The target is small nuclear ribonucleoprotein E: MSGKKQQKVVIPPINLIFQYLQKQCKVYIWLYEQIDFRIEGKIRGFDEFMNVVVDEAYEISSKDGTRSEIGRILLKGDNITLISSLES

The starting nanobody, numbered sequentially rather than by an antibody scheme: QLQLVESGGGLVQAGGSLRLSCTASGRSLTMGWFRQGPGKEREFVARIWSSNGSTYYADSVKGRFTISRDNAKNTLYLQMNSLKSEDTAVYYCAASKAYYLDDESEFASWGKGTRVTVSS

Here is the predicted structure of the unmutated complex.
């Protein structure tokens, strides 16, 4: 007998990425096959391949939440699996 | 880099209207207008995104200026109404191959500018 499944948030349409860019809100970015940390930062720009420039970026440890500053980075679109914001 | 050519600048009386055009040599994802007044730093005026037509304006021009584009012609427009003497500037067309906001460092391609003079 299976338990109930919660509704998951899927990777949003491109217009949600536009909102993150325009609002300059903090986002979390998860990378392909990387569960040990996520990227936290502000999206500064993106292109049609979903390559994303992230400013004020930190690596956030999944185990203890330790924050390591990494500055302004470029993330290649094919390595991005999830982008979310916990702030509205 | 894209080649951008502005036109439509000139002398106009305060309260008047003027329409600027910018023809681009190719596609871009963000296009915008910046201006530099006498003795001032270049400042953002407006931008538009190609995918959804979303626009954004500097506070100083909201309600008076309208940015638009014709994607088929790769042409950007700026309709300027209710012009004031403080709108006197060289107006620059700018473009990026990515979606960006309003910082001039985010735009890789620039026109040479078209002069707008607003007389009182």
């Amino acid at each position: 007998m299976s338990g109930k499944k919660q509704q998951k948030v899927v990777i949003p349409p491109i217009n949600l990425i536009f909102q993150y860019l325009q609002k300059q809100c903090k986002v979390y970015i998860w990378l392909y096959e990387q569960i040990d940390f996520r990227i936290e930062g502000k999206i500064r720009g993106f292109d049609e391949f979903m390559n994303v420039v992230v400013d004020e970026a930190y690596e956030i440890s999944s185990k203890d939440g330790t924050r390591s500053e990494i500055g302004r980075i470029l993330l290649k679109g094919d390595n991005i699996t999830l982008i979310s914001s916990l702030e509205s | 880099q894209l080649q951008l050519v502005e036109s439509g600048g000139g002398l106009v009386q305060a309260g008047g209207s003027l329409r600027l055009s910018c023809t681009a040599s190719g596609r871009s994802l963000t296009m915008g207008w910046f201006r530099q007044g006498p003795g001032k730093e270049r400042e953002f005026v407006a931008r538009i995104w190609s995918s959804n037509g979303s626009t954004y304006y500097a506070d100083s021009v909201k309600g008076r200026f309208t940015i638009s584009r014709d994607n088929a012609k790769n042409t950007l427009y700026l309709q300027m109404n209710s012009l004031k003497s403080e709108d006197t500037a060289v107006y620059y067309c700018a473009a990026s191959k990515a979606y960006y906001l309003d910082d001039e460092s985010e735009f890789a391609s620039w026109g040479k500018g078209t002069r707008v003079t607003v007389s009182s």

All structures and outcomes here are computed predictions, and none has been tested by experiment.

Step 1 changes the binder's Trp49 to Phe in CDR2 and Glu106 to Asp in CDR3, and predicted affinity turns out higher than for the starting design. The smaller ring keeps the contacts with Phe18 and Leu21 on the target's helix and adds Gln22, while the shorter acid keeps the salt bridge to target Arg44. Binder Asp103 now also pairs with that arginine, Leu101 reaches target Gln22, and Ser51 eases off target Phe18. The extra charge pairing may help, though neither substitution can be credited alone. This variant becomes the template, the best design so far, on which further substitutions are made.

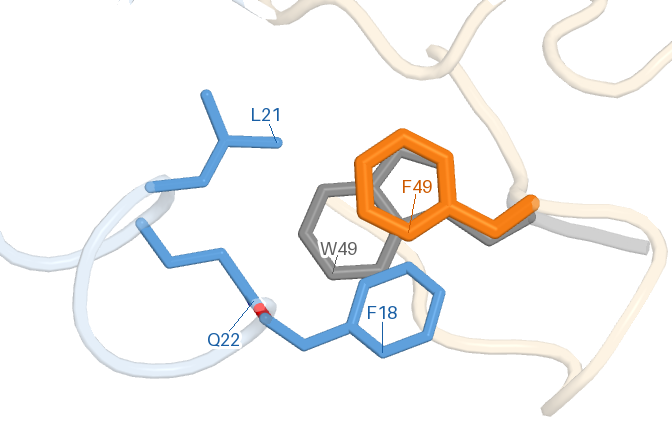
Trp49 to Phe beside target Phe18, Leu21 and Gln22, with the old side chain gray, the new one orange and target residues blue. These views use one predicted model apiece and draw its polar contacts as dashes; the description keeps to bonds found in a majority of the models.

In step 2, Tyr99 to Asn and Asp106 to Tyr, when placed in the template, shift predicted binding very unfavorably. In the template, Tyr99 lies against target Phe18 and Phe46 and forms a backbone-to-backbone hydrogen bond with the latter. The variant cannot be placed reliably on the target, plausibly because it gives up both that ring and an acid paired with target Arg44. Neither substitution is kept.

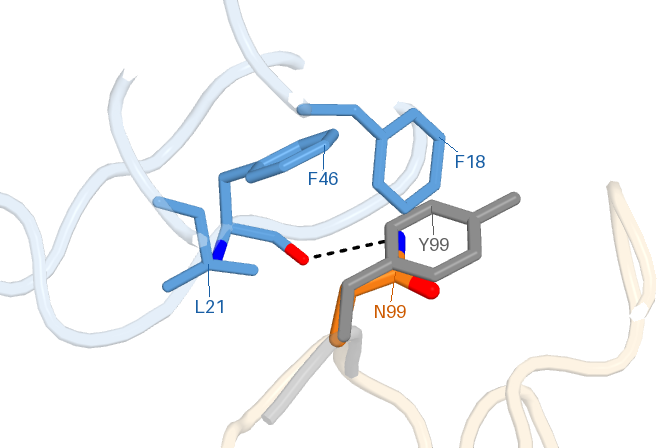
Tyr99 to Asn, with target Phe18, Leu21 and Phe46.

Step 3 flags Phe49 to Ile with Tyr99 to Leu as probably far looser than the template, according to the prediction. Both original rings touch target Phe18, and with aliphatic replacements no dependable binding mode emerges. Hydrophobic character alone may be insufficient here, with flat aromatic surfaces fitting better than branched ones. The template stands.

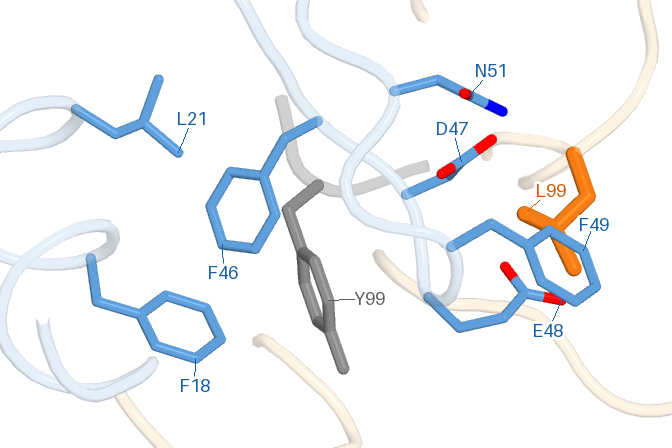
Tyr99 to Leu, overlaid on the template's pose, with target residues including Phe18, Leu21 and Phe46.

The step 4 variant, Ser51 to Phe with Ser54 to Thr in CDR2, is predicted to bind the target far worse. Ser51 only grazes target Phe18, whereas the new ring reaches target Ile14. Position 54 trades a hydrogen bond to target Gln22 for contact with target Phe18. Binder Phe49 leaves the target's Leu21 and Gln22 for its Phe46, and Tyr100 loses target Arg44. The added bulk appears to rearrange the interface at the expense of existing contacts, and the pair is dropped.

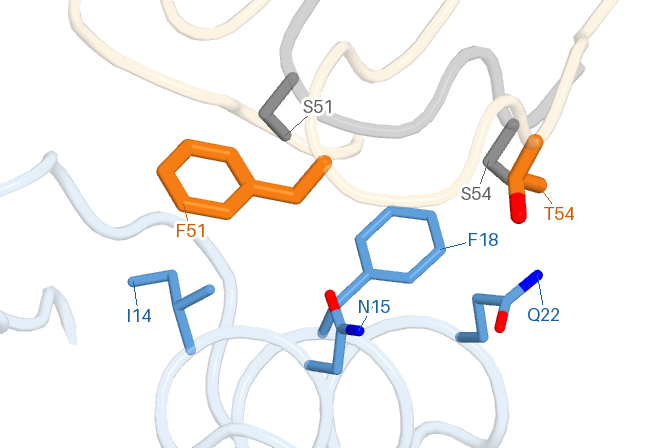
Ser51 to Phe and Ser54 to Thr, with target Ile14, Asn15, Phe18 and Gln22.

Where step 5 changes Tyr100 to Phe, Asp106 to Glu and Phe107 to Tyr, modelled affinity falls steeply. Phe100 still rests on target Arg44 and Gly45, Glu106 pairs with target Arg72 as well as Arg44, and position 107 makes no lasting target contact in either form. However, binder Asp103 loses its bridge to target Arg44, and Leu101 loses target Gln22. These modest changes do not clearly explain so large a fall, but they show that a new salt bridge need not mean a better design. The template is unchanged.

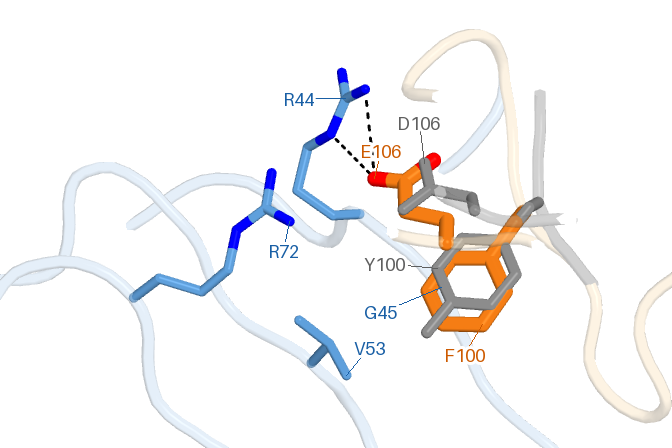
Tyr100 to Phe and Asp106 to Glu, with target Arg44, Gly45, Val53 and Arg72.

Predicted affinity following step 6, Asn52 to Ser with Tyr100 to Phe, turns out much lower. The template's Asn52 leans on target Phe18, and its Tyr100 covers target Arg44 and Gly45. Both substitutions are chemically mild, yet the variant's position is too uncertain for its contacts to be read, so the cause stays open. Neither is carried forward.

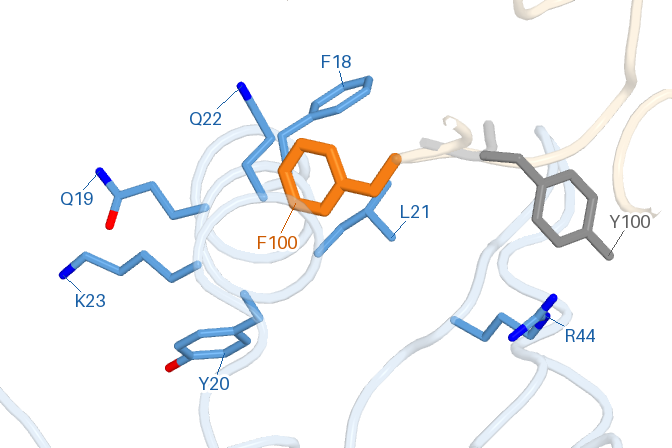
Tyr100 to Phe, overlaid on the template's pose, with target Phe18 through Lys23 and Arg44.

In step 7, Phe49 to Tyr and Leu101 to Phe shift computed binding sharply for the worse. Both template residues meet target Leu21 and Gln22, and Leu101 extends to target Gln24. Adding a hydroxyl and a larger side chain may crowd this shared patch at the end of the helix, although there is no trustworthy complex to confirm it. The template is retained.

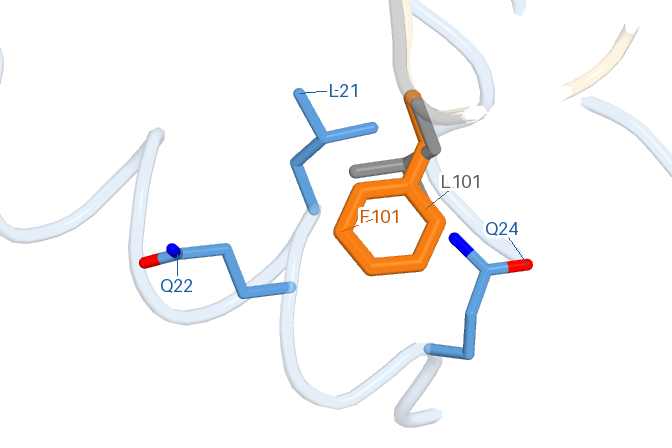
Leu101 to Phe, with target Leu21, Gln22 and Gln24.

Step 8, Ser51 to Leu with Tyr99 to Trp, is flagged by the prediction as probably much looser than the template. Both substitutions enlarge side chains next to target Phe18, which Ser51 brushes and Tyr99 contacts fully. The variant finds no settled orientation, perhaps for lack of room around that ring, and is set aside.

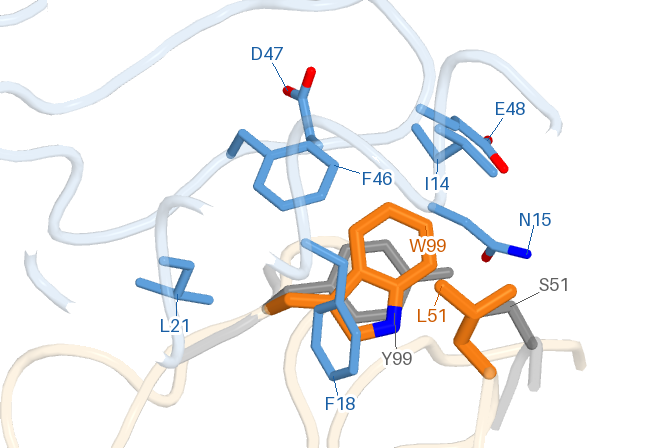
Ser51 to Leu and Tyr99 to Trp, with target residues including Ile14, Phe18, Leu21 and Phe46.

The step 9 variant, combining Phe49 to Tyr, Leu101 to Phe and Asp102 to Leu, is expected to bind far worse than the template. It differs from step 7 only at binder position 102, where the aspartate has no consistent contact with the target. A leucine there does not rescue the other two substitutions, and the complex again remains unresolved. All three are discarded.

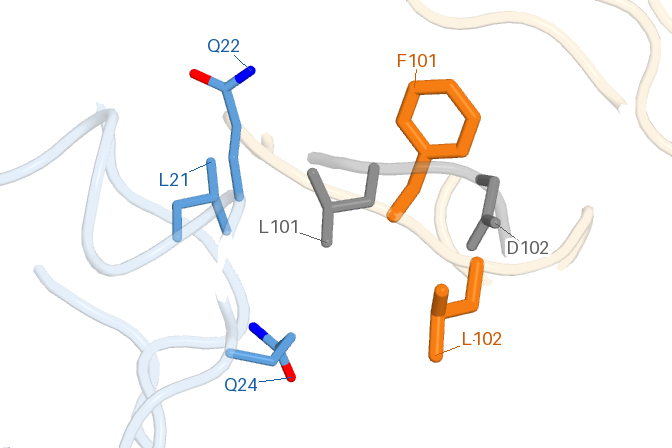
Leu101 to Phe and Asp102 to Leu, overlaid on the template's pose, with target Leu21, Gln22 and Gln24.

Where step 10 changes Leu29 to Val and Tyr99 to Gln, predicted affinity drops a long way. Leu29, in CDR1, sits against target Asp47, next to the target's Phe46 that Tyr99 engages. Valine has less reach, and glutamine puts a flexible polar group where a ring meets two target phenylalanines. Either could account for the lack of a credible docked arrangement. The template stays.

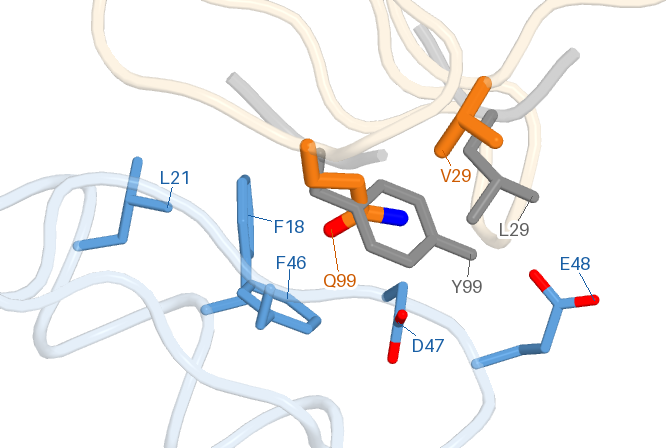
Leu29 to Val and Tyr99 to Gln, with target Phe18, Leu21, Phe46, Asp47 and Glu48.

After step 11, which changes Leu29 to Ala, Lys97 to Arg and Leu101 to Phe, computed affinity turns out far lower. Lys97 only skims target Asp47 and Glu48, and arginine preserves its charge. Suspicion therefore falls more on the two binder leucines, one against target Asp47 and the other at the end of the target's helix. With no reliable placement, the effects cannot be separated, and none of the three is adopted.

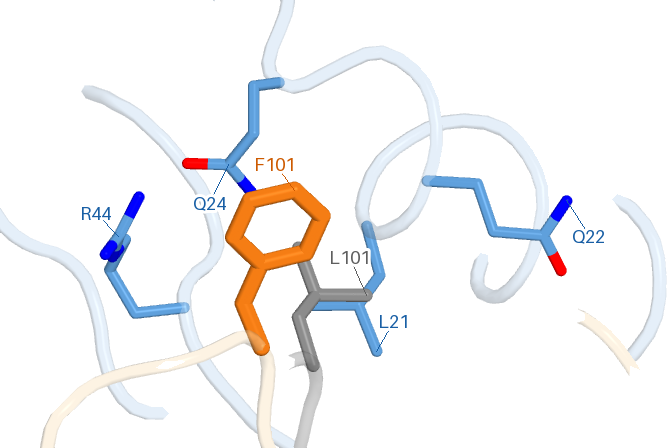
Leu101 to Phe, with target Leu21, Gln22, Gln24 and Arg44.

In step 12, Asn52 to Ile and Ser54 to Asn, when placed in the template, weaken predicted binding greatly. The original residues supply a contact with target Phe18 and a hydrogen bond to target Gln22, respectively. The new contacts cannot be established. Because both positions flank binder Gly53, the replacements may disturb the CDR2 turn as well as its fit to the helix. The template holds.

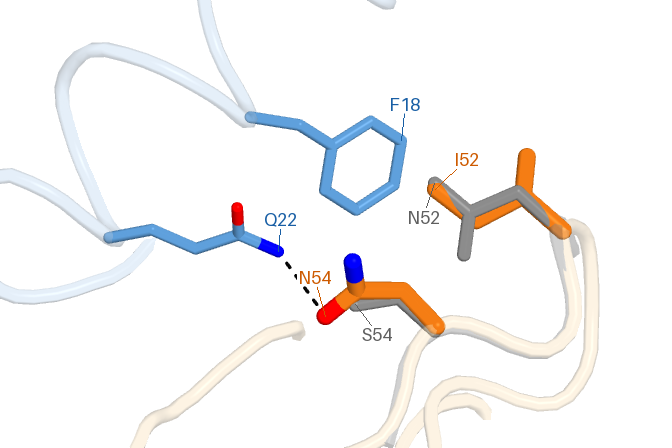
Asn52 to Ile and Ser54 to Asn, with target Phe18 and Gln22.

Step 13 combines Ser51 to Thr, Asn52 to Asp and Tyr100 to Phe, and the prediction flags it as probably far looser. No well-defined complex results. Phenylalanine retains the ring that lies over target Arg44 and Gly45, whereas the CDR2 substitutions bring a branch and a negative charge next to target Phe18. Charge beside that nonpolar ring is a plausible liability, though it is not tested alone. The variant is dropped.

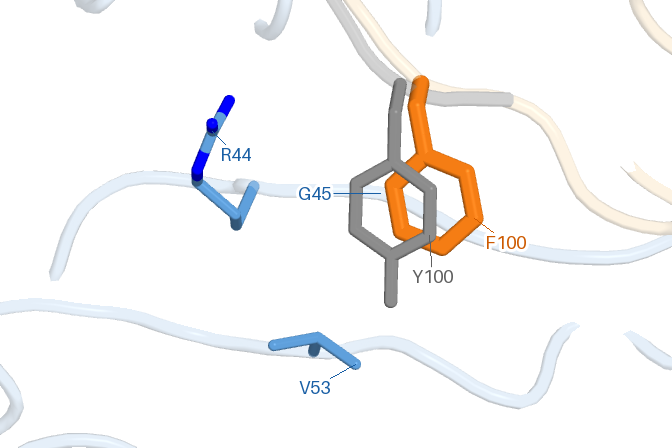
Tyr100 to Phe, with target Arg44, Gly45 and Val53.

The step 14 variant, Asp106 to Glu with Phe107 to Tyr, is modelled as binding much worse, with no dependable geometry. This is step 5 without its substitution at position 100, so the pair suffices for a large loss. The longer acid may pair differently with target Arg44, or binder residue 107, which has no stable target contact in the template, may help shape CDR3. The template keeps Asp106 and Phe107.

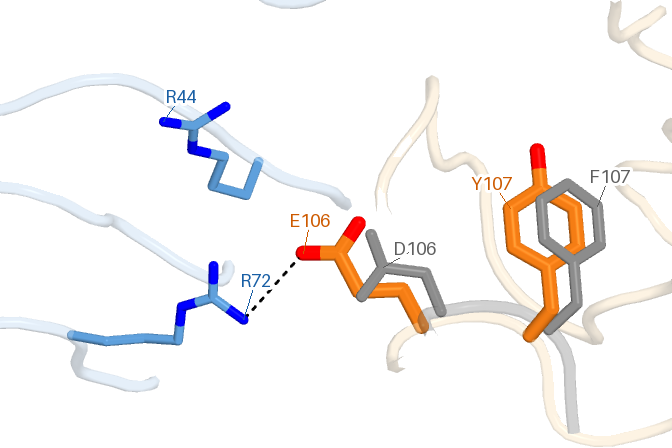
Asp106 to Glu and Phe107 to Tyr, with target Arg44 and Arg72.

Where step 15 changes Ser51 to Trp and Tyr99 to Ile, expected affinity falls heavily. A very large ring replaces a small residue at the edge of target Phe18, while a branched side chain replaces the ring spanning target Phe18 and Phe46. Crowding and lost aromatic contact are both reasonable readings, but the variant's placement is too doubtful to decide between them. Neither substitution is kept.

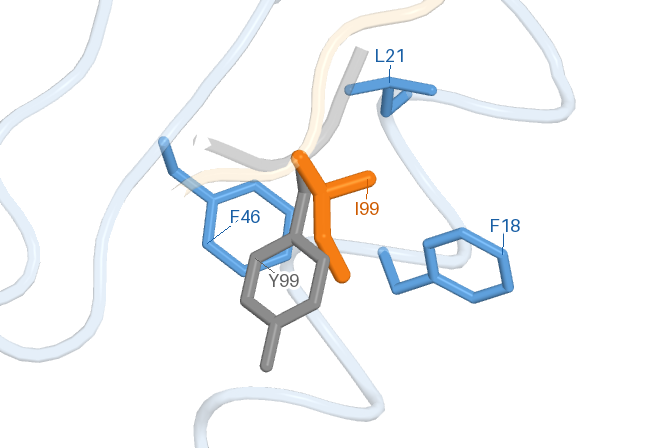
Tyr99 to Ile, with target Phe18, Leu21 and Phe46.

Predicted affinity following step 16, with Arg47 to Asn, Tyr99 to Phe and Ser105 to Glu, turns out lower. Phe99 keeps the tyrosine's contacts and backbone hydrogen bond and adds target Asp47. Glu105 forms salt bridges with target Arg44 and Arg72, where serine only brushes the former, and Asn52 gains a hydrogen bond to target Asn15. Against this, binder position 47 loses its faint contact with target Gln22, Phe49 also loses that residue, and Leu101 loses target Gln24. The losses around the end of the helix may outweigh the gains. The template remains.

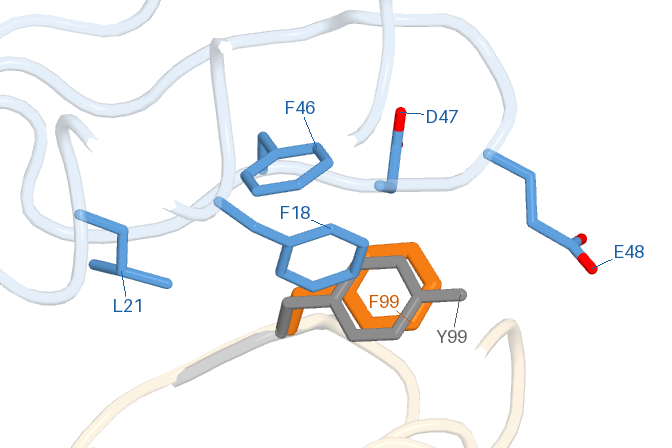
Tyr99 to Phe, with target Phe18, Leu21, Phe46, Asp47 and Glu48.

In step 17, Tyr100 to Val and Leu101 to Val shift modelled binding unfavorably. Val100 makes only glancing contact with target Leu21, Arg44 and Gly45, and Val101 keeps target Leu21 but loses Gln22 and Gln24. Binder Phe49 also lets go of target Leu21 and Gln22, and Ala98 of target Asp47. The valines seem too short to fill the space between helix and strand, and are not retained.

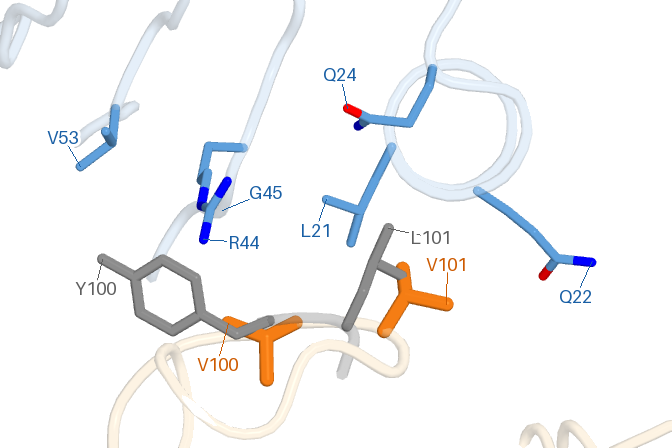
Tyr100 to Val and Leu101 to Val, with target Leu21, Gln22, Gln24, Arg44, Gly45 and Val53.

Step 18, Asn52 to Ser with Tyr99 to Phe, is flagged in the prediction as probably far looser than the template. Both original residues touch target Phe18, and the variant has no convincing position on the target. Since Phe99 preserves its contacts in step 16, and Ser52 also appears in the large loss of step 6, shortening residue 52 is the likelier cause, though unproven. The template is unchanged.

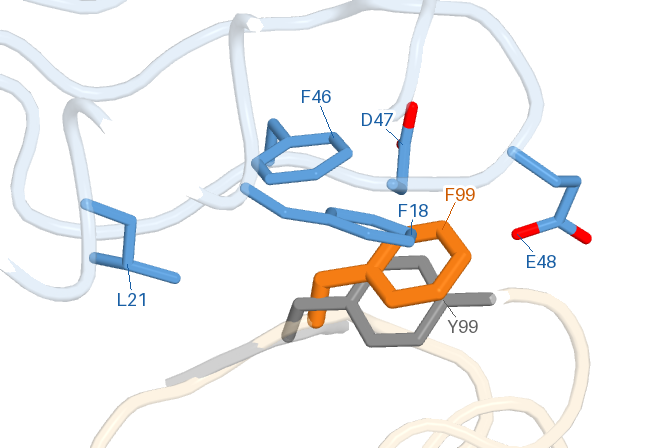
Tyr99 to Phe, beside target Phe18, Leu21, Phe46, Asp47 and Glu48.

The step 19 variant, with Phe49 to Trp, Tyr100 to Phe and Glu104 to Pro, is predicted to bind the target better. Trp49 contacts target Phe18 and Leu21 but not Gln22, and Phe100 holds target Arg44 and Gly45 as the tyrosine does. Binder Ser51 settles against target Phe18, while Ser54 and Leu101 both lose target Gln22. Position 104 has no persistent target contact before or after, though proline might stiffen CDR3 in a useful shape. The contacts do not readily explain the gain, and no single substitution can claim it. All three enter the template.

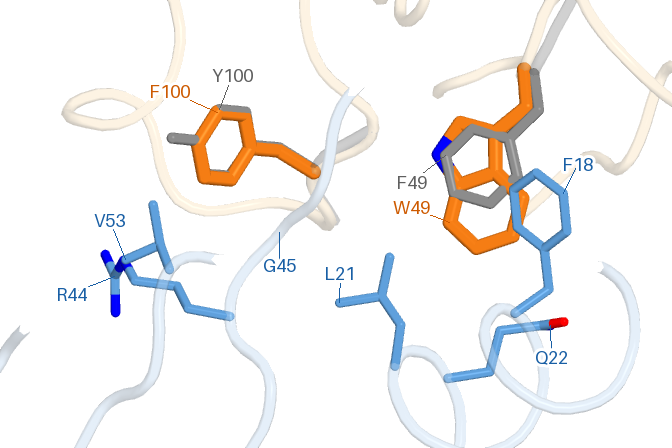
Phe49 to Trp and Tyr100 to Phe, with target Phe18, Leu21, Gln22, Arg44, Gly45 and Val53.

The best design overall is the step 19 variant: QLQLVESGGGLVQAGGSLRLSCTASGRSLTMGWFRQGPGKEREFVARIWSSNGSTYYADSVKGRFTISRDNAKNTLYLQMNSLKSEDTAVYYCAASKAYFLDDPSDFASWGKGTRVTVSS

It differs from the start by Tyr100 to Phe, Glu104 to Pro and Glu106 to Asp, with position 49 back at tryptophan. Its predicted binding is far better than that of the starting design, and its interface is modelled with moderate confidence.

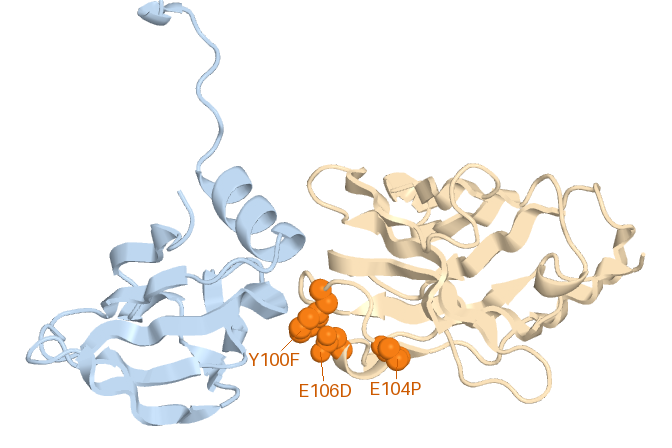
The whole final complex, with the target pale blue, the binder pale orange and side chains that differ from the start as orange spheres.

The predictions favor a binder that covers both the target's helix, at Phe18 and Leu21, and its strand from Arg44 to Asp47. Binder Tyr99 links the two, touching target Phe18 and Phe46 and hydrogen bonding to the strand backbone. Every variant that replaces it fares worse, although always alongside other substitutions. The helix is best served by Trp or Phe at binder position 49 and by Leu101, which also reaches target Gln24, with small Ser51 and Asn52 nearby. Along the strand, the favored designs have an aromatic ring at binder position 100, where the hydroxyl is dispensable, and Leu29 and Ala98 against target Asp47. Target Arg44 is met by binder Asp103 and Asp106, joined in the best design by a hydrogen bond from Ser105, with proline accommodated at 104.

The predictions disfavor combinations that enlarge binder position 51, replace Asn52 or Ser54, shorten Leu29, put Phe or Val at 101, remove the ring at 99 or 100, or pair Glu106 with Tyr107. Both variants that reach target Arg72 with an extra salt bridge fare worse overall. Because substitutions are always made in groups, these preferences are firmer for the combinations than for any one residue. Together they point to closely fitted aromatic and leucine contacts across helix and strand, with short acidic side chains around the target's Arg44.